Target, a reverse transcriptase zinc-binding domain-containing protein from Brassica: MPRYSASRTWEELRNRAPLVSWSSSVWFKMATPRHAFLMWIAHNDRMPTRVRLSSWGLGTSTSCCFCDSALETKDHLLLGCEISEQIWKLVLRRLGYTHSAFMTWTSFIEWISLKDSTTPLILKRLVAHATIYNIWAERNKRLHQGISSTPQTIYKLIDRNIRDTILGKKNIKKSFKTLMLSWLRNV

Starting design, a minibinder of 93 residues: NDNKEFRKRARKILEKLDPSSENAEDILYSILLEIIKREEAMSPKIKEAFFKMVDGVFLPLDPSLSPKEAKKAKAARMVRLIREFFDKVDKLE

In silico complex, binder last:
Amino acid sequence: MPRYSASRTWEELRNRAPLVSWSSSVWFKMATPRHAFLMWIAHNDRMPTRVRLSSWGLGTSTSCCFCDSALETKDHLLLGCEISEQIWKLVLRRLGYTHSAFMTWTSFIEWISLKDSTTPLILKRLVAHATIYNIWAERNKRLHQGISSTPQTIYKLIDRNIRDTILGKKNIKKSFKTLMLSWLRNV
Amino acid sequence: NDNKEFRKRARKILEKLDPSSENAEDILYSILLEIIKREEAMSPKIKEAFFKMVDGVFLPLDPSLSPKEAKKAKAARMVRLIREFFDKVDKLE
């Protein structure tokens, strides 16, 4: 009878492609710590959206802070809402893509996991991280302060985040010129 | 073990951390990321405590706080929550 091994079973689980794929999209050397943390929280469905806060007995409304016409779920807030789609359209167009936005969280994760000929993978991940963070920051600003910014203003914050990150890493990453040229190509 | 040594070093960092310093946020999120990298190996009880800590990090702050006050309050909360998590892990191990 062949001997069954617990360590061999563990190794098979560790080698599953979907787990490895999304892990690299969250943890990479140029990642800003607070952006990476938020990406992990979003992927694990732990964002304190109004739907989730309601499940804790906190808050009175579950409507999206941006549009007030759909439930504030992670997928709606970060990807599907009209405000978020406008921001994604600006950043994706800046990167050289023709599609407007993501339909699902799964398709978004697949996009940042795969190399393509349009944009360096590191830049895709930096932009994805900064975009998710700044959408969440705008949601918090609207919810707690009653102040809103336009998608164009939020896009400018994302641009600043990307420029600062690339410039801050120039002594560590020899390819920073390639990343900056790619980001500046469609300005 | 390696996890126990990580917690010991992280506790020393937290002990010296000034919540109002410009780099406090980066340090705290870096500690959280190191904890997350170890998440797959956590027992179910430790994982439950970890997600409870994460949920606590995101609770709303007092909206009357200035941006500087809110940043300091968030950092102080994160120090407390991470230390409480480490204490719970130490008891369970």
């Amino acid at each position: 009878m062949p001997r069954y091994s617990a360590s061999r079973t563990w190794e098979e689980l560790r080698n599953r492609a979907p787990l490895v794929s999304w892990s690299s999209s969250v943890w990479f050397k140029m990642a800003t710590p607070r952006h990476a943390f938020l990406m992990w929280i979003a992927h694990n469905d732990r964002m304190p959206t109004r739907v989730r806060l309601s499940s804790w007995g906190l808050g009175t409304s579950t409507s999206c802070c941006f549009c007030d016409s759909a439930l504030e779920t992670k997928d709606h807030l970060l990807l599907g809402c009209e405000i978020s789609e406008q921001i994604w359209k600006l950043v994706l167009r800046r990167l050289g893509y023709t599609h407007s936005a993501f339909m699902t969280w799964t398709s978004f994760i697949e996009w940042i996991s795969l190399k393509d000929s349009t944009t360096p993978l590191i830049l895709k991940r930096l932009v994805a991280h900064a975009t998710i963070y700044n959408i969440w920051a705008e949601r918090n600003k609207r919810l707690h302060q009653g102040i809103s910014s336009t998608p164009q203003t939020i896009y400018k914050l994302i641009d600043r985040n990307i420029r600062d990150t690339i410039l801050g890493k120039k002594n560590i990453k020899k390819s920073f010129k390639t990343l900056m040229l790619s980001w500046l190509r469609n300005v | 073990n390696d996890n126990k040594e990580f917690r010991k070093r992280a506790r020393k960092i937290l002990e010296k951390l000034d919540p109002s310093s410009e780099n406090a946020e980066d340090i705290l999120y870096s500690i959280l990321l190191e904890i997350i990298k170890r998440e797959e190996a956590m027992s179910p009880k430790i994982k439950e405590a970890f997600f409870k800590m994460v949920d606590g990090v995101f609770l709303p702050l007092d909206p009357s706080l200035s941006p500087k006050e809110a940043k300091k309050a968030k950092a102080a909360r994160m120090v407390r929550l991470i230390r409480e998590f480490f204490d719970k892990v130490d008891k369970l191990e």

The site centred on a hydrophobic helical face of the target, formed by Pro33, Ala36, Phe37, Leu38, Trp40 and Ile41 and bordered by Trp27, Arg34 and Arg46. The binder covered it with Tyr29, Leu32, Leu33 and Ile36 of helix 2, Phe50, Phe51 and Val54 of helix 3, and the loop residue Phe58. Binder Asp55 added salt bridges to target Arg46 and Arg52. All structures and binding effects described here were computed rather than measured. Each round applied replacements to the parent sequence, the best design at that point.

In the first round, the predicted interaction between the target and the Glu25Arg/Phe58Met/Pro60Trp variant suffered greatly. Binder Phe58 had rested against target Phe37, Leu38, Ile41 and Pro48, whereas the other two positions only grazed the target. The variant could not be placed reliably. Loss of the well-surrounded ring was a plausible cause, although the new arginine may also have been repelled by target Arg34.

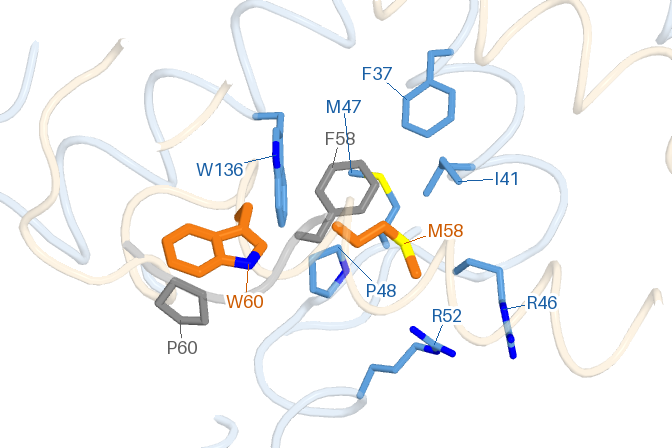
Phe58Met and Pro60Trp overlaid on the parent pose near target Phe37, Ile41 and Pro48, with old side chains in gray, new ones in orange and target residues in blue. Here and below, any dashes link polar atoms that lie close in one sampled model; the description keeps to bonds found in a majority of the models.

Our model estimated that Glu25Gln/Ile36Val/Asp55Met diminished binding, and it gave no dependable pose. Valine shortened a side chain that had reached target Trp27, Phe37 and Trp40, while methionine removed the charge that had paired with target Arg46 and Arg52. Either loss could have accounted for the result.

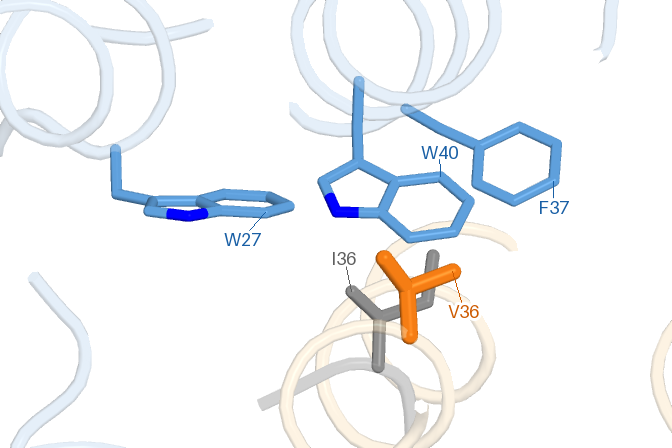
Ile36Val with target Trp27, Phe37 and Trp40.

The third round evaluated Leu32Ala/Leu33Pro/Phe51His, which was predicted to bind about as tightly as the parent sequence and was not retained. Binder Ala32 still touched target Phe37, while the new proline met target Trp27 in place of Pro33, Ala36 and Phe37. The histidine gave up target Trp40 but hydrogen-bonded to Arg46, and binder Val54 exchanged target Phe37 for Trp40. These gains may have offset the lost packing and the strain that proline usually brings to a helix.

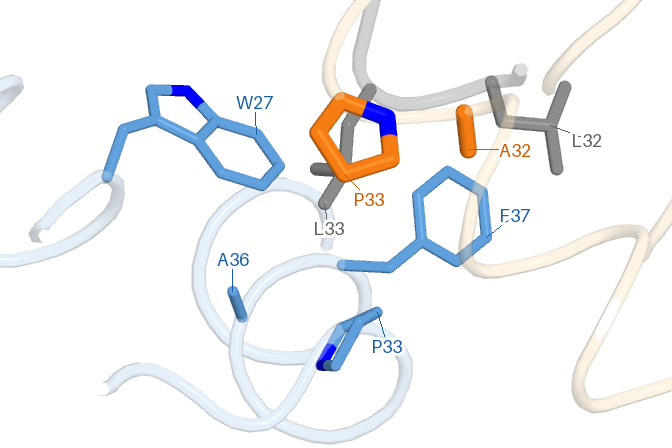
Leu33Pro and Leu32Ala with target Trp27, Pro33, Ala36 and Phe37.

Relative to the parent sequence, Ser21Asp/Ser30Met/Ala41His was expected to bind better, and all three replacements were carried forward. Binder Ser30 had scarcely reached target Pro33, whereas the longer, nonpolar methionine lay against its ring in a shifted pose. Binder positions 21 and 41 made no lasting contact before or after. Methionine was thus the likeliest contributor, although it was not tested alone.

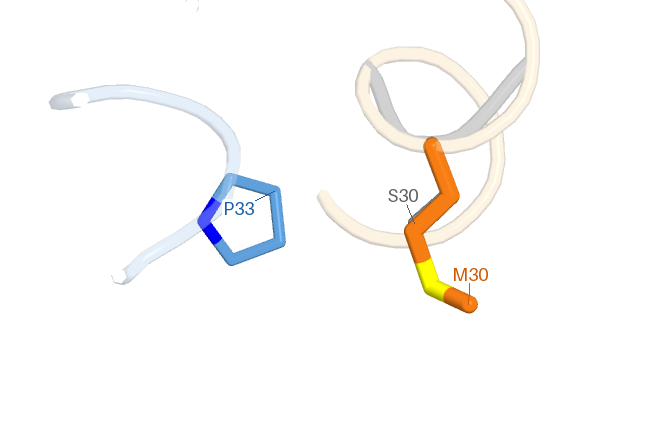
Ser30Met beside target Pro33.

Of the new parent sequence and its Tyr29Asp/Phe51Arg/Val54Leu variant, the better predicted binder was the parent, by far. No reliable complex emerged. Aspartate removed a ring that had covered target Pro33, Arg34 and Phe37, and arginine brought positive charge to a position facing target Arg46. Leucine may also have fitted less well than valine against target Phe37 and Ile41.

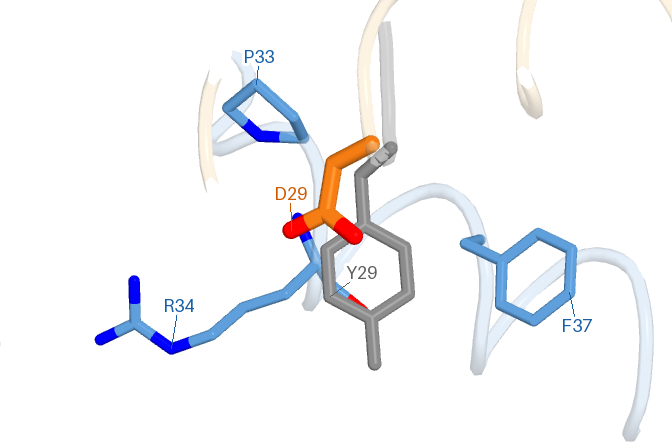
Tyr29Asp overlaid on the parent pose, with target Pro33, Arg34 and Phe37.

Modelling Tyr29Gln alone suggested much poorer binding. Glutamine left target Pro33 and Phe37 and only brushed Arg34. As the pose moved, binder Asp26 lost its salt bridge to target Arg34, and binder Leu33 and Phe58 parted from target Ala36 and Leu38, respectively. The broad tyrosine ring therefore appeared to hold neighbouring contacts in register as well as making its own.

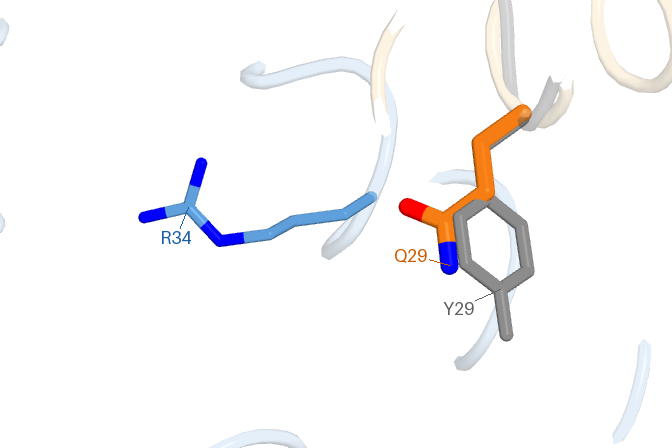
Tyr29Gln near target Arg34, with the parent binder overlaid on the new pose.

In the seventh round, the computed interaction of the target with Tyr29Gly/Leu33Met/Ile36Val/Phe51Arg suffered severely, and the binding mode was uncertain. Removal of binder Tyr29 may have been sufficient, given the preceding round. The variant also reshaped two aliphatic contacts with target Phe37 and again introduced an arginine near target Arg46.

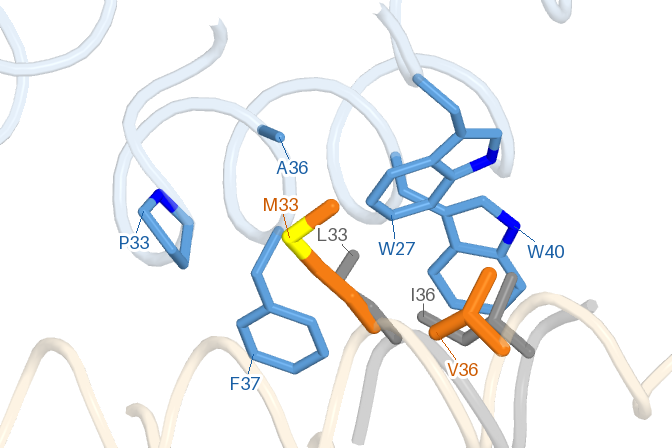
Leu33Met and Ile36Val with target Trp27, Pro33, Ala36, Phe37 and Trp40.

We estimated that Leu32Phe/Leu33Gln/Lys52Tyr/Val54Leu sharply diminished binding. Although binder Tyr29 was intact, no convincing pose was found. Binder Leu33 had nestled among target Trp27, Pro33, Ala36 and Phe37, nonpolar surroundings that would poorly repay a glutamine amide for shedding its water. The larger residues at binder positions 32 and 54 may also have crowded target Phe37.

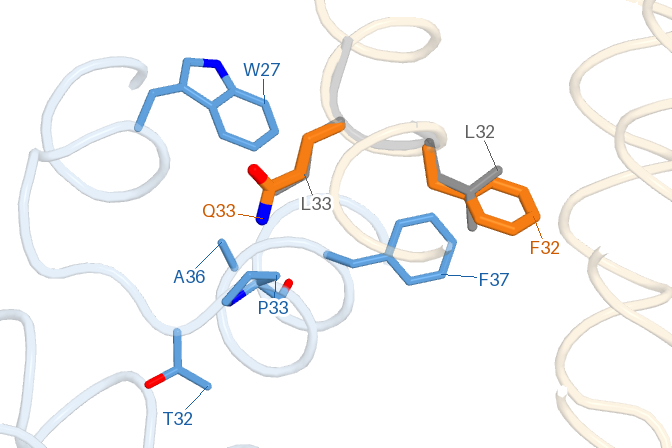
Leu33Gln and Leu32Phe overlaid on the parent pose, with target Trp27, Pro33, Ala36 and Phe37.

Next evaluated was Tyr29Arg/Leu32Ala/Phe51Gly/Val54Ala, which was modelled as a far looser binder than the parent sequence. Three of the original side chains had contacted target Phe37, and the fourth had contacted target Trp40 and Arg46. Removing so much hydrophobic surface at once probably explained why the variant had no well-defined position on the target.

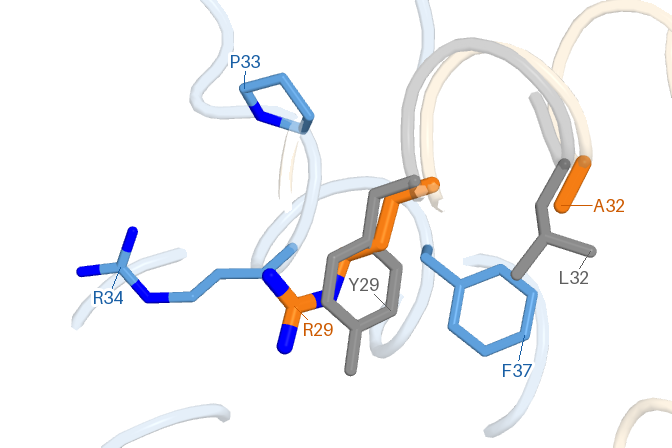
Tyr29Arg and Leu32Ala overlaid on the parent pose, with target Pro33, Arg34 and Phe37.

Compared with the parent sequence, Met30Trp/Leu32Trp/Asp55Gln was expected to bind far worse. Rigid indoles replaced smaller side chains at target Pro33 and Phe37, and neutral glutamine could not preserve the salt bridges to target Arg46 and Arg52. Without a trustworthy pose, crowding and charge loss both remained possible explanations.

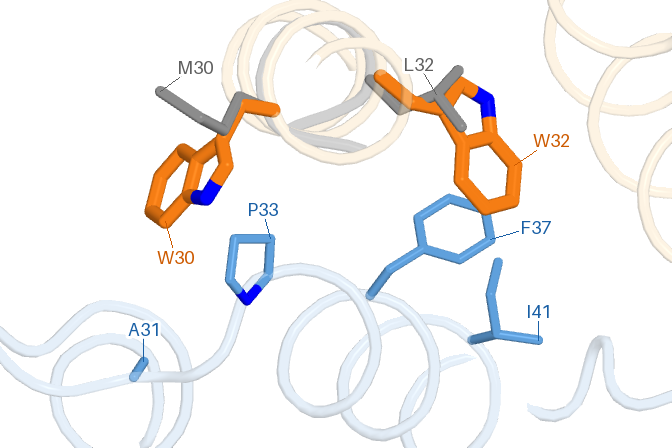
Met30Trp and Leu32Trp overlaid on the parent pose, with target Ala31, Pro33, Phe37 and Ile41.

Between the parent sequence and Leu32Arg/Ile36Val/Val54Ile, the prediction favored the parent. All three new side chains still met target Phe37, and the valine also reached Trp27, but the isoleucine lost Ile41. The shifted pose gained hydrogen bonds from binder Tyr29 to the backbone of target Arg34 and from binder Glu39 to target Trp40. However, binder Met30 left target Pro33, and binder Leu33 left target Ala36 and Phe37. The added contacts apparently did not compensate for this lost packing.

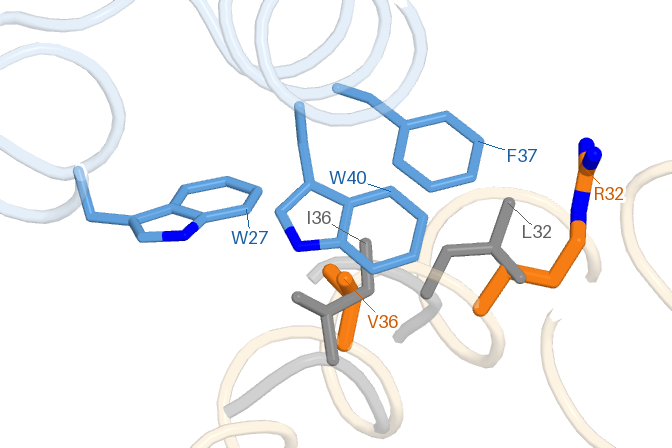
Ile36Val and Leu32Arg with target Trp27, Phe37 and Trp40.

The calculation for Lys52Trp suggested poorer binding. The lysine had made only glancing contact with target Arg46, and the tryptophan found no stable partner. The pose shifted and binder Val54 gained target Trp40, but these contacts did not explain the decline.

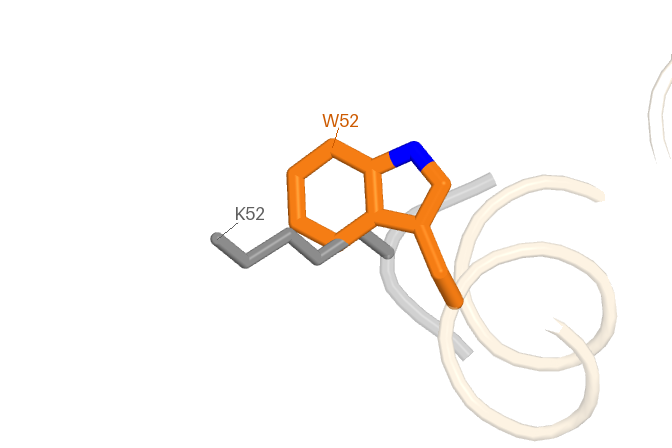
Lys52Trp, with no target residue near enough to be drawn.

In the thirteenth round, the predicted interaction between the target and Tyr29Trp/Phe51Asp/Pro60Val suffered. Tryptophan kept the contacts of tyrosine with target Pro33, Arg34 and Phe37, aspartate formed a salt bridge with target Arg46, and binder position 60 remained without a consistent partner. Each local interaction looked reasonable, but the binder adopted a different pose, perhaps to accommodate the larger ring.

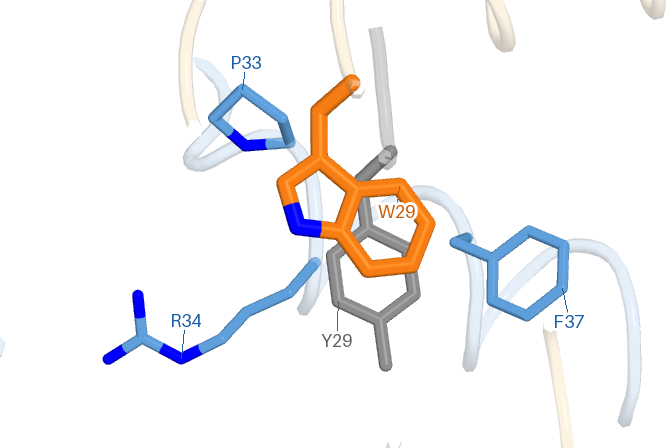
Tyr29Trp with target Pro33, Arg34 and Phe37.

Our model estimated that Phe51Asp alone boosted binding, and the replacement entered the parent sequence. Phenylalanine had lain against target Trp40 and Arg46, with a backbone hydrogen bond to the latter, whereas aspartate paired with the charge of Arg46. In the adjusted pose, binder Val54 moved from target Ile41 to Trp40, binder Val57 reached target Phe37, and binder Asp55 left target Trp56. Binder Lys47 also came close to the like charge of target Arg46. An acid seemed to suit this basic edge, implying that the previous decline arose from Tyr29Trp, Pro60Val or their combination with it.

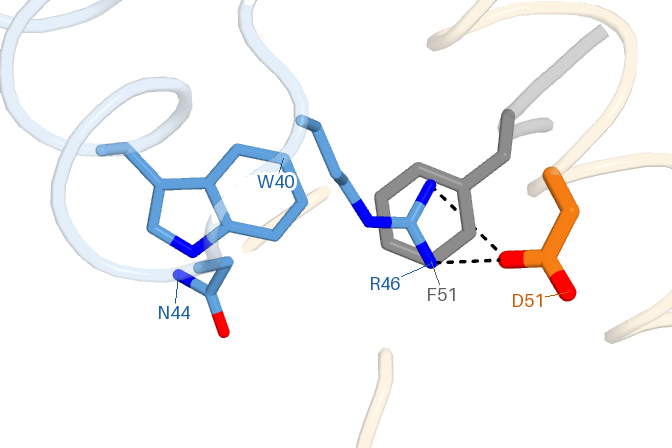
Phe51Asp with target Trp40, Asn44 and Arg46.

The fifteenth round evaluated Asp26Pro/Tyr29Gly/Phe50Ser, a much looser predicted binder than the parent sequence. The variant lacked the side chains that had formed a salt bridge with target Arg34 and covered target Pro33, Phe37 and Trp40, and it could not be positioned with confidence. Proline and glycine may also have destabilized helix 2.

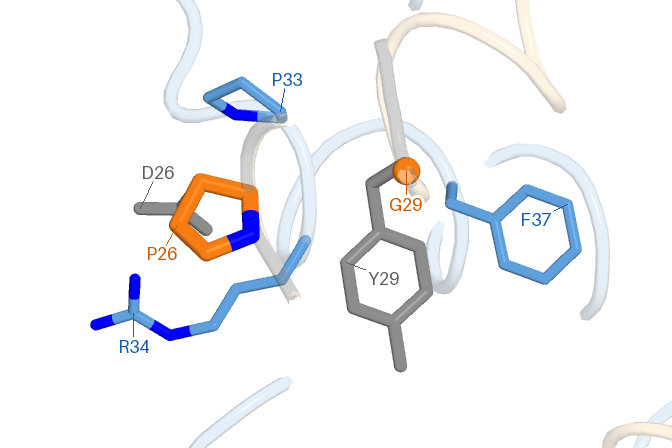
Tyr29Gly and Asp26Pro overlaid on the parent pose, with target Pro33, Arg34 and Phe37.

Relative to the parent sequence, Met30Trp alone was predicted to bind far worse. Both side chains touched target Pro33, so the contacts offered no explanation. Taken with the earlier serine, the result suggested that this position suited a flexible nonpolar chain of moderate size.

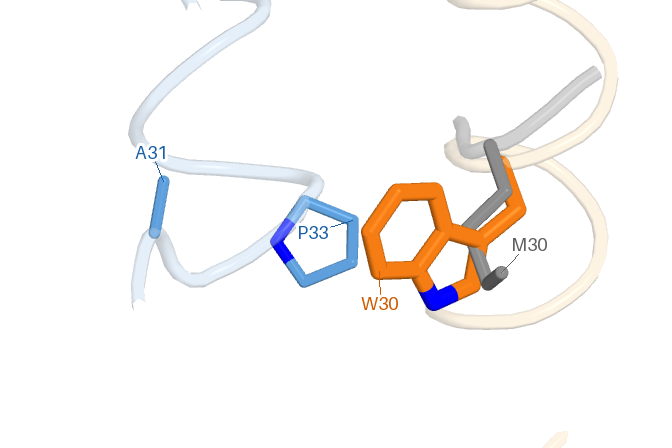
Met30Trp beside target Ala31 and Pro33.

Of the parent sequence and Pro19Leu/Asn23Asp/Lys47Arg/Arg80Lys, the better modelled binder was the variant, and all four replacements were kept. Binder positions 19, 23 and 80 had no persistent contact before or after, and binder Arg47, like the lysine, held a positive charge near target Arg46. The pose shifted, but the gain could not be traced to any one contact or replacement.

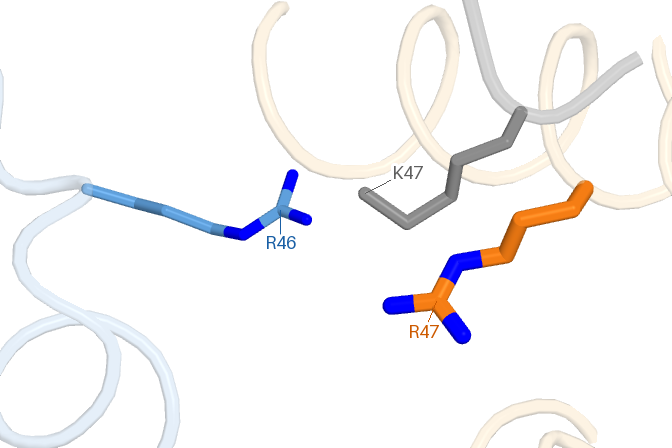
Lys47Arg beside target Arg46.

The best design overall combined Pro19Leu/Ser21Asp/Asn23Asp/Ser30Met/Ala41His/Lys47Arg/Phe51Asp/Arg80Lys and was predicted to bind far better than the starting design.

Its sequence was: NDNKEFRKRARKILEKLDLSDEDAEDILYMILLEIIKREEHMSPKIREAFDKMVDGVFLPLDPSLSPKEAKKAKAARMVKLIREFFDKVDKLE

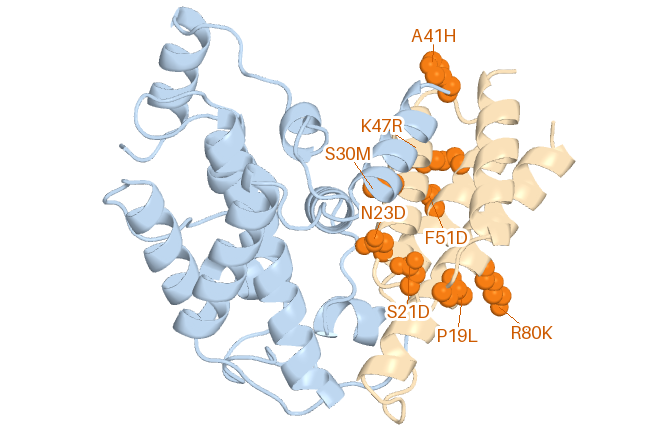
The final complex, with the target in pale blue, the binder in pale orange and side chains differing from the start as orange spheres.

The final interface was confidently modelled and extended to the C-terminal region of the target. Binder Phe6, Arg9, Ile13 and Ile27 together covered target Phe176, Met180, Trp183, Leu184 and Val187. Binder Met30 also reached target Lys177 and Leu181, and binder Asp26 paired with both target Arg34 and Lys177. The contribution of this additional surface was not tested separately.

Overall, the predictions favored a hydrophobic core around target Pro33, Phe37 and Trp40, edged by acids facing the target's basic residues. The firmest evidence, from single replacements, supported tyrosine at binder position 29, methionine over tryptophan at 30, and aspartate at 51 opposite target Arg46. Combined replacements pointed less directly to keeping aliphatic side chains at binder positions 32, 33, 36 and 54, phenylalanines at 50 and 58, and aspartates at 26 and 55, although one variant tolerated smaller residues at 32 and 33. The predictions disfavored removing the ring at binder position 29 or placing tryptophan at 30 or 52, and they also went against combinations that put polar residues in the core, arginine at 51 or a neutral residue at 55.